Biochemist: What surface of Intraflagellar transport 25 does this minibinder cover?

The target is: DTGTFWTTTGMFPQEFIICFHKHVKIEKLVIQSYLVRTLRIEKTMSKEPFGFEQWVEKDLAHTEGQLQNEEIAVSGDGYATYLKFIILSAFDHFASVHSISAEGVTVSSPSQ

The starting binder is: MKVYERFLNKLQNSKKFKDLGYSAEIIKVEEEEYEGRIRSNIEVELRKGKFKTTLYLQLYEEWTEEEIKELVSNAVYYAEKAEEVAKLSQ

Predicted starting complex, target first:
Amino acid sequence: DTGTFWTTTGMFPQEFIICFHKHVKIEKLVIQSYLVRTLRIEKTMSKEPFGFEQWVEKDLAHTEGQLQNEEIAVSGDGYATYLKFIILSAFDHFASVHSISAEGVTVSSPSQ
Amino acid sequence: MKVYERFLNKLQNSKKFKDLGYSAEIIKVEEEEYEGRIRSNIEVELRKGKFKTTLYLQLYEEWTEEEIKELVSNAVYYAEKAEEVAKLSQ
Repeated sequence: DTGTFWTTTGMFPQEFIICFHKHVKIEKLVIQSYLVRTLRIEKTMSKEPFGFEQWVEKDLAHTEGQLQNEEIAVSGDGYATYLKFIILSAFDHFASVHSISAEGVTVSSPSQ
Repeated sequence: MKVYERFLNKLQNSKKFKDLGYSAEIIKVEEEEYEGRIRSNIEVELRKGKFKTTLYLQLYEEWTEEEIKELVSNAVYYAEKAEEVAKLSQ
């Protein structure tokens, strides 16, 4: 299924939330995306998706015609139940996220 | 008429969108309050033959006609490139 990726367009910022369905400590985060310029990641340990706090903000390199593959250096304790990914800006009128891989003390979203 | 319905109507009636061979359908809607505004988070499925792709969009209920038209234009722009983008994952 080659068409299963997240795409948003034109009216940045845009955001989406992933839920781990349990408490995790994230030690490594790898994101494969396209045309994302500035990415902010917020997290919360809340049972519901609110009370997010800023965790990471990073400017990604422009890779025209190729997916961006970015390992995000995590800061702080990395505890989360939810992550909110905020695309603050893009290199074009759309941006997409093709995969998110998280590793840590407990198994993250891609293996849940 | 909700903002996302106005968006969909304009997208589906866009000559360029139809000439590309696409149709569109909203497959999910969530409405929420965000920073004092009513925001609709929607998933829009774009289909061209066997190919399909999903746009995830956020629209505000108070948007003007101009803002809705801008989003339509951007959705059509993505539709032009969507098959290329899908191939990047292969």

Structural biologist: It covers several strands and their adjoining loops. The binder's third strand pairs with the backbone of target T7, while its third helix runs from target M11 across F94 to F5, Y34 and L67. All structures and binding effects here are computed, not measured.

Biochemist: The start is our working design. Its K81 rests on target F94, and its S89 hydrogen-bonds to target H98. What do K81Q and S89L do?

Structural biologist: The variant ranks lower. Q81 still meets F94, and L89 lies against target F5, L67 and H98, but the hydrogen bond goes and binder V85 and A86 leave F5. Those losses may outweigh the new packing.

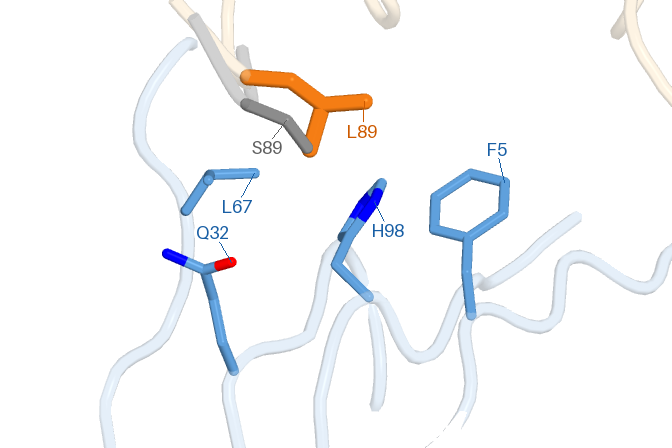
S89L, with the old side chain gray, the new one orange, and target F5, L67 and H98 blue. In every panel, a dashed line is a polar contact in that particular model; a bond that most other predictions lack is treated as absent in the text.

Biochemist: Binder Y56 sits on target W6, and binder Y78 on target T7 and F94. What about Y56W with Y78W?

Structural biologist: That pair ranks lower. Both rings keep those partners, while W56 adds target E15 and W78 adds target F5. The contacts don't explain the drop.

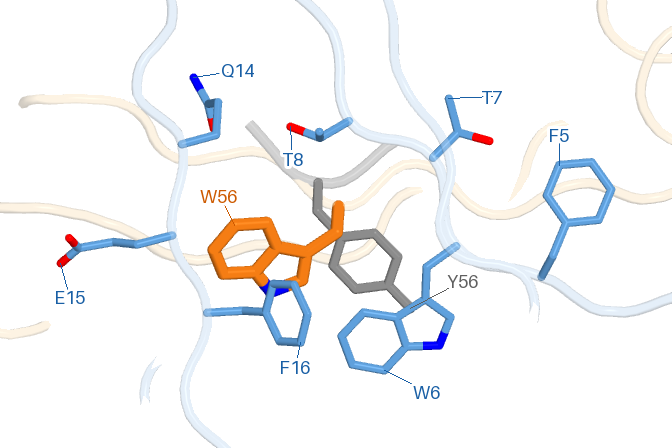
Y56W beside target W6, T7, T8 and E15.

Biochemist: And K81I alone, replacing the lysine on target F94?

Structural biologist: It ranks lower, although isoleucine still touches F94 and binder Q58 gains a hydrogen bond to the target's E15 backbone. Perhaps a branched, wholly nonpolar side chain is ill suited near the target's acidic D92.

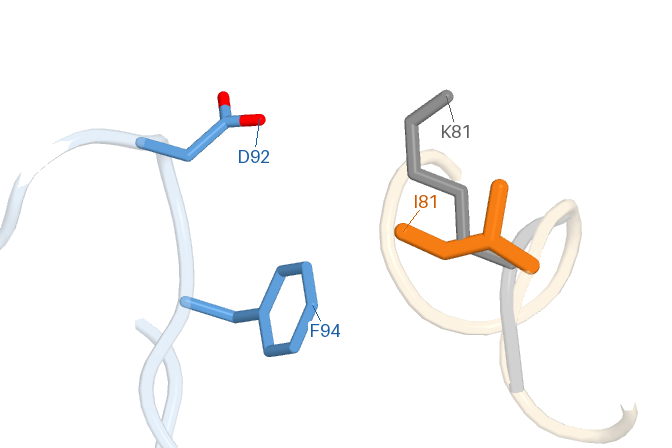
K81I with target D92 and F94.

Biochemist: Take N74Q, Y78F, L88F and Q90K. The old residues respectively touch target T9 and G10, T7 and F94, Y34 and L67, and, faintly, T2.

Structural biologist: Together they rank far lower, and the binder can't be placed reliably. That leaves no contacts to read and no single edit to blame.

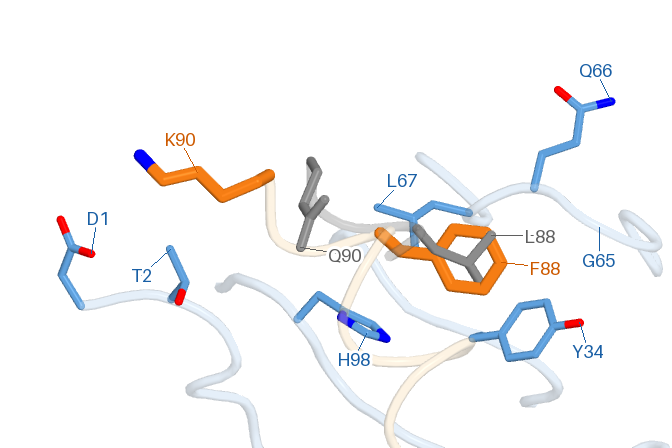
L88F and Q90K with target T2, Y34 and L67.

Biochemist: Binder E70 leans on target M11. How does E70K fare?

Structural biologist: It ranks about the same and isn't kept. Lysine only grazes M11, suggesting that neither close packing nor the sign of the charge matters much here.

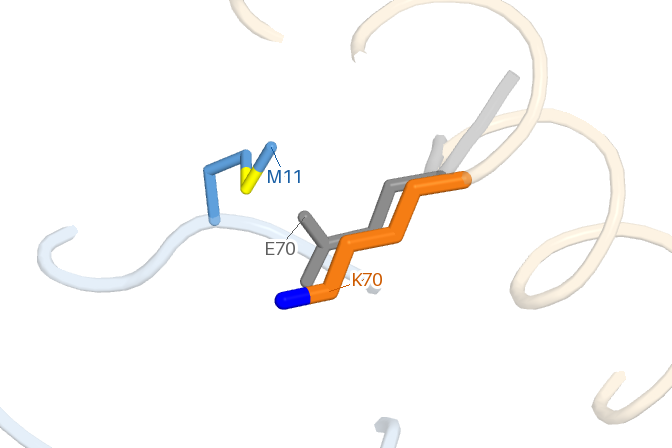
E70K beside target M11.

Biochemist: What about Y56T and L88V, replacing the ring on target W6 and the leucine on target Y34 and L67?

Structural biologist: This variant ranks lower. T56 keeps the strand pairing but loses W6. V88 adds target G65 and Q66, while binder A86 leaves target F5 and binder S89 stops hydrogen-bonding to target H98. Any of these losses could contribute.

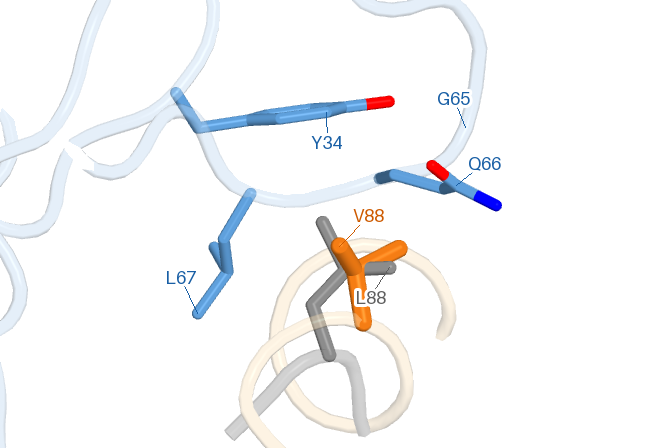
L88V among target Y34, G65, Q66 and L67.

Biochemist: Binder Q58 just brushes target Q14 and E15. What happens with Q58Y?

Structural biologist: It ranks far higher and becomes the working design. Y58 makes a backbone hydrogen bond with Q14 and lies against E15, and binder N74 shifts its hydrogen bond from target T9 to the G10 backbone. The broad ring probably turns a glancing contact into an anchor for the strand.

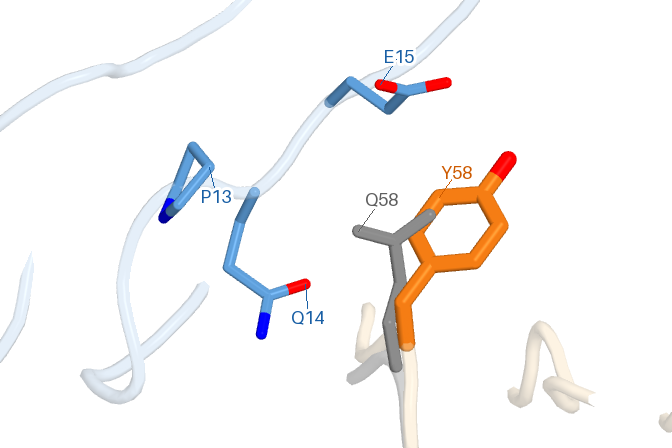
Q58Y with target P13, Q14 and E15.

Biochemist: Now E33F, K52Q, Y56H and E67Q. E33 has no lasting target contact, K52 skims target T2 and G3, Y56 covers target W6, and E67 meets target M11.

Structural biologist: The set ranks higher, so all four carry forward. H56 retains W6 and the strand pairing, Q67 retains M11, and F33 and Q52 have no steady target partner. Such similar contacts leave the source of the gain unclear.

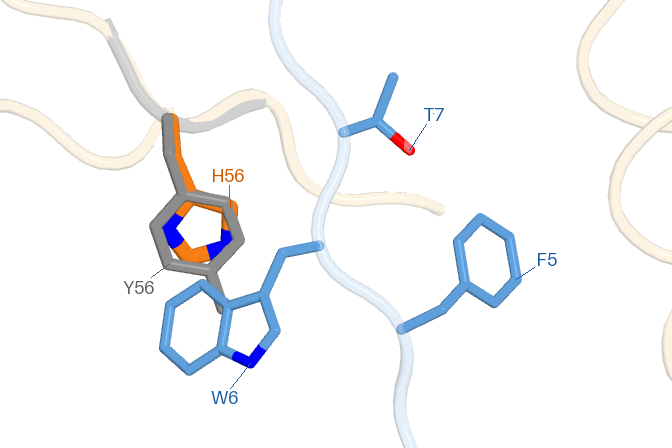
Y56H beside target F5, W6 and T7.

Biochemist: And K10E with K81H? K10 makes no regular contact with the target, while K81 lies on target F94.

Structural biologist: They rank higher, and both join the working design. H81 stays on F94, binder L57 picks up target T9, and E10 remains off the interface. A polar ring may suit F94 better than glutamine or isoleucine does, but its effect can't be separated from K10E.

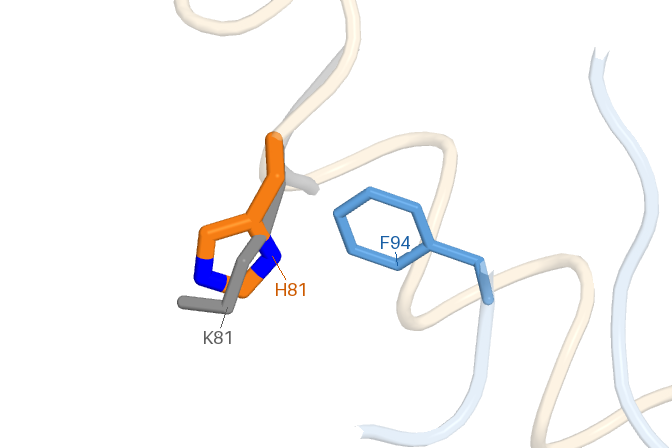
K81H with target F94.

Biochemist: Binder K50, in a loop, grazes target D1. What does K50R do?

Structural biologist: The ranking is essentially unchanged, so lysine stays. Arginine finds no stable partner on the target, consistent with a peripheral position.

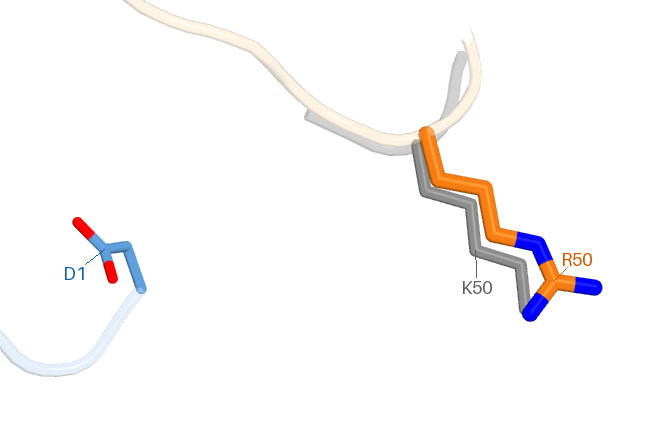
K50R with target D1.

Biochemist: Consider H56L and Y77F. H56 rests on target W6, while Y77 hydrogen-bonds to target D92 and lies along D92, H93 and F94.

Structural biologist: The variant ranks far lower. L56 keeps W6 and reaches target F16, while binder L55 loses target T8. F77 keeps its packing but lacks the hydroxyl that bonds to D92. That is a plausible cost, though neither edit is isolated.

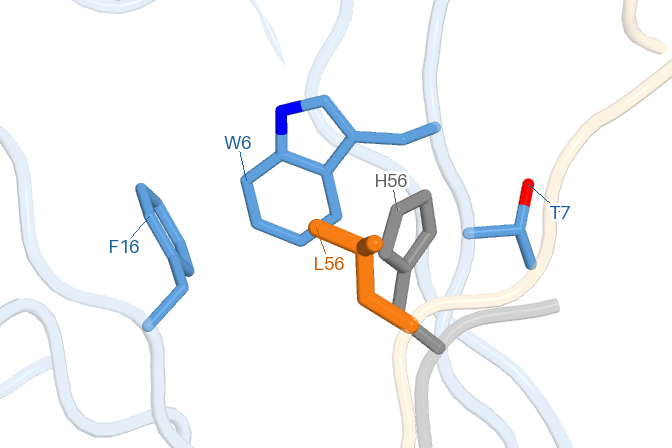
H56L with target W6, T7 and F16.

Biochemist: What of L57F, E70L, V85I and L88Q? L57 touches target T9 and E70 target M11. V85 sits among target F5, Y34 and F94, and L88 against target Y34 and L67.

Structural biologist: These rank far lower, with no dependable bound arrangement. Extra bulk at 85 and polarity at 88 might disturb the hydrophobic patch, but that is conjecture.

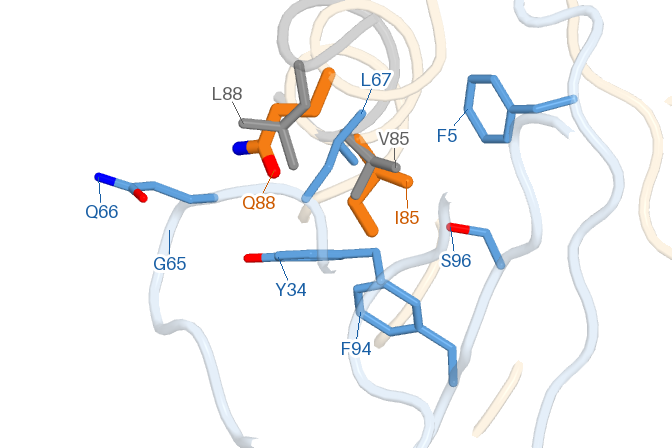
V85I and L88Q, overlaid on the earlier design's pose, with target F5, Y34, L67 and F94.

Biochemist: Binder N74 hydrogen-bonds to the target's G10 backbone and touches target H93. How about N74D?

Structural biologist: It ranks lower. Aspartate touches both and hydrogen-bonds to H93, but the G10 bond disappears. Asparagine's amide can donate a hydrogen bond to a backbone carbonyl and a carboxylate cannot, which likely explains the difference.

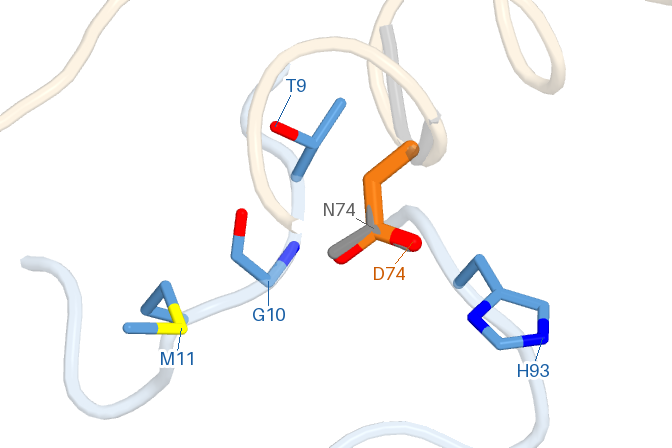
N74D among target T9, G10, M11 and H93.

Biochemist: And H56S with N74T, changing the histidine on target W6 and that same asparagine on target G10 and H93?

Structural biologist: That combination ranks far lower. S56 still touches W6 and hydrogen-bonds to it, T74 bonds to target T9 instead of G10, and binder E70 leaves target M11. Losing the G10 bond may matter again, as may losing the ring at 56.

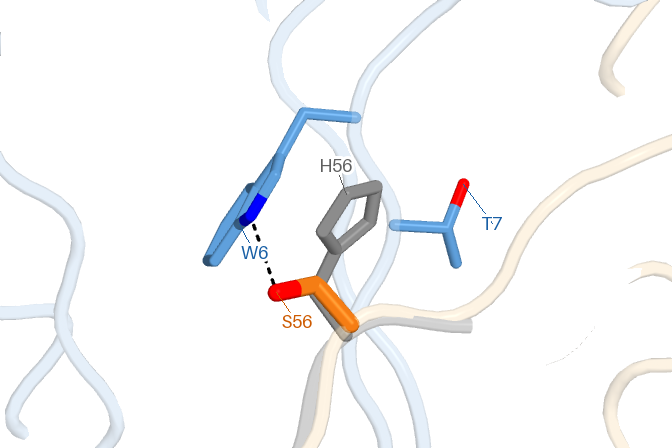
H56S beside target W6 and T7.

Biochemist: Take R39Q, L55A, N74E and V85M. R39 forms a salt bridge with target E15, L55 lines target T7 to T9, N74 bonds to target G10, and V85 meets target F5, Y34 and F94.

Structural biologist: They rank far lower, and no trustworthy complex emerges. Removing a positive charge, strand packing and an amide while lengthening residue 85 could weaken several predicted anchors at once.

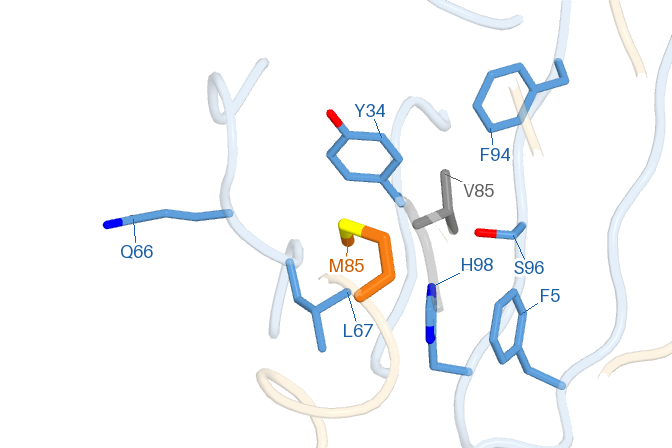
V85M with target F5, Y34, L67 and F94.

Biochemist: What about H56D, L71F, Y77F and L88Y? H56 contacts target W6, L71 skims target T9 to M11, Y77 bonds to target D92, and L88 meets target Y34 and L67.

Structural biologist: This variant ranks far lower, and its placement is too uncertain to give contacts. The new charge, the missing hydroxyl or the bulkier rings could each be responsible.

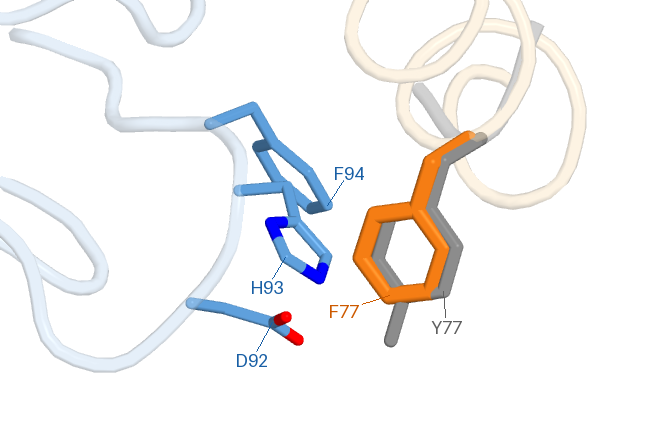
Y77F, overlaid on the earlier design's pose, with target D92, H93 and F94.

Biochemist: Which design comes out best?

Structural biologist: The one carrying K10E, E33F, K52Q, Y56H, Q58Y, E67Q and K81H. It ranks far higher than the start, with a confidently predicted interface.

Its sequence is: MKVYERFLNELQNSKKFKDLGYSAEIIKVEEEFYEGRIRSNIEVELRKGKFQTTLHLYLYEEWTEEQIKELVSNAVYYAEHAEEVAKLSQ

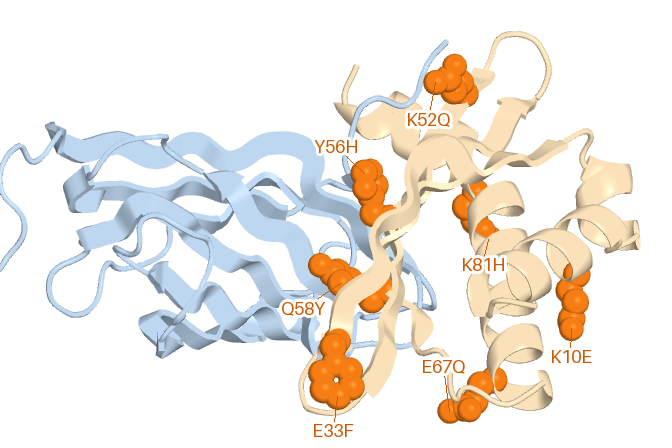
The final complex, with the target pale blue, the binder pale orange and side chains that differ from the start as orange spheres.

Biochemist: So what does this target want from a binder?

Structural biologist: The predictions favor a strand paired with target T7, with binder L55 and L57 against the target's threonines and histidine at 56 on target W6. Tyrosine at 58, against target Q14 and E15, is the clearest single gain, and binder R39 supplies a salt bridge to E15.

Along the binder's helix, they favor asparagine at 74 for the target's G10 backbone, tyrosine at 77 for target D92, histidine at 81 on target F94, and serine at 89 for target H98. Aliphatic V85, A86 and L88 cover the target's patch of F5, Y34 and L67. Apart from 58 and 74, these preferences rest mostly on grouped edits or modelled contacts alone.

The predictions disfavor aspartate at 74, isoleucine at 81 and, less certainly, trading those hydrogen bonds for hydrophobic contact. Touching more of this target does not by itself improve predicted binding.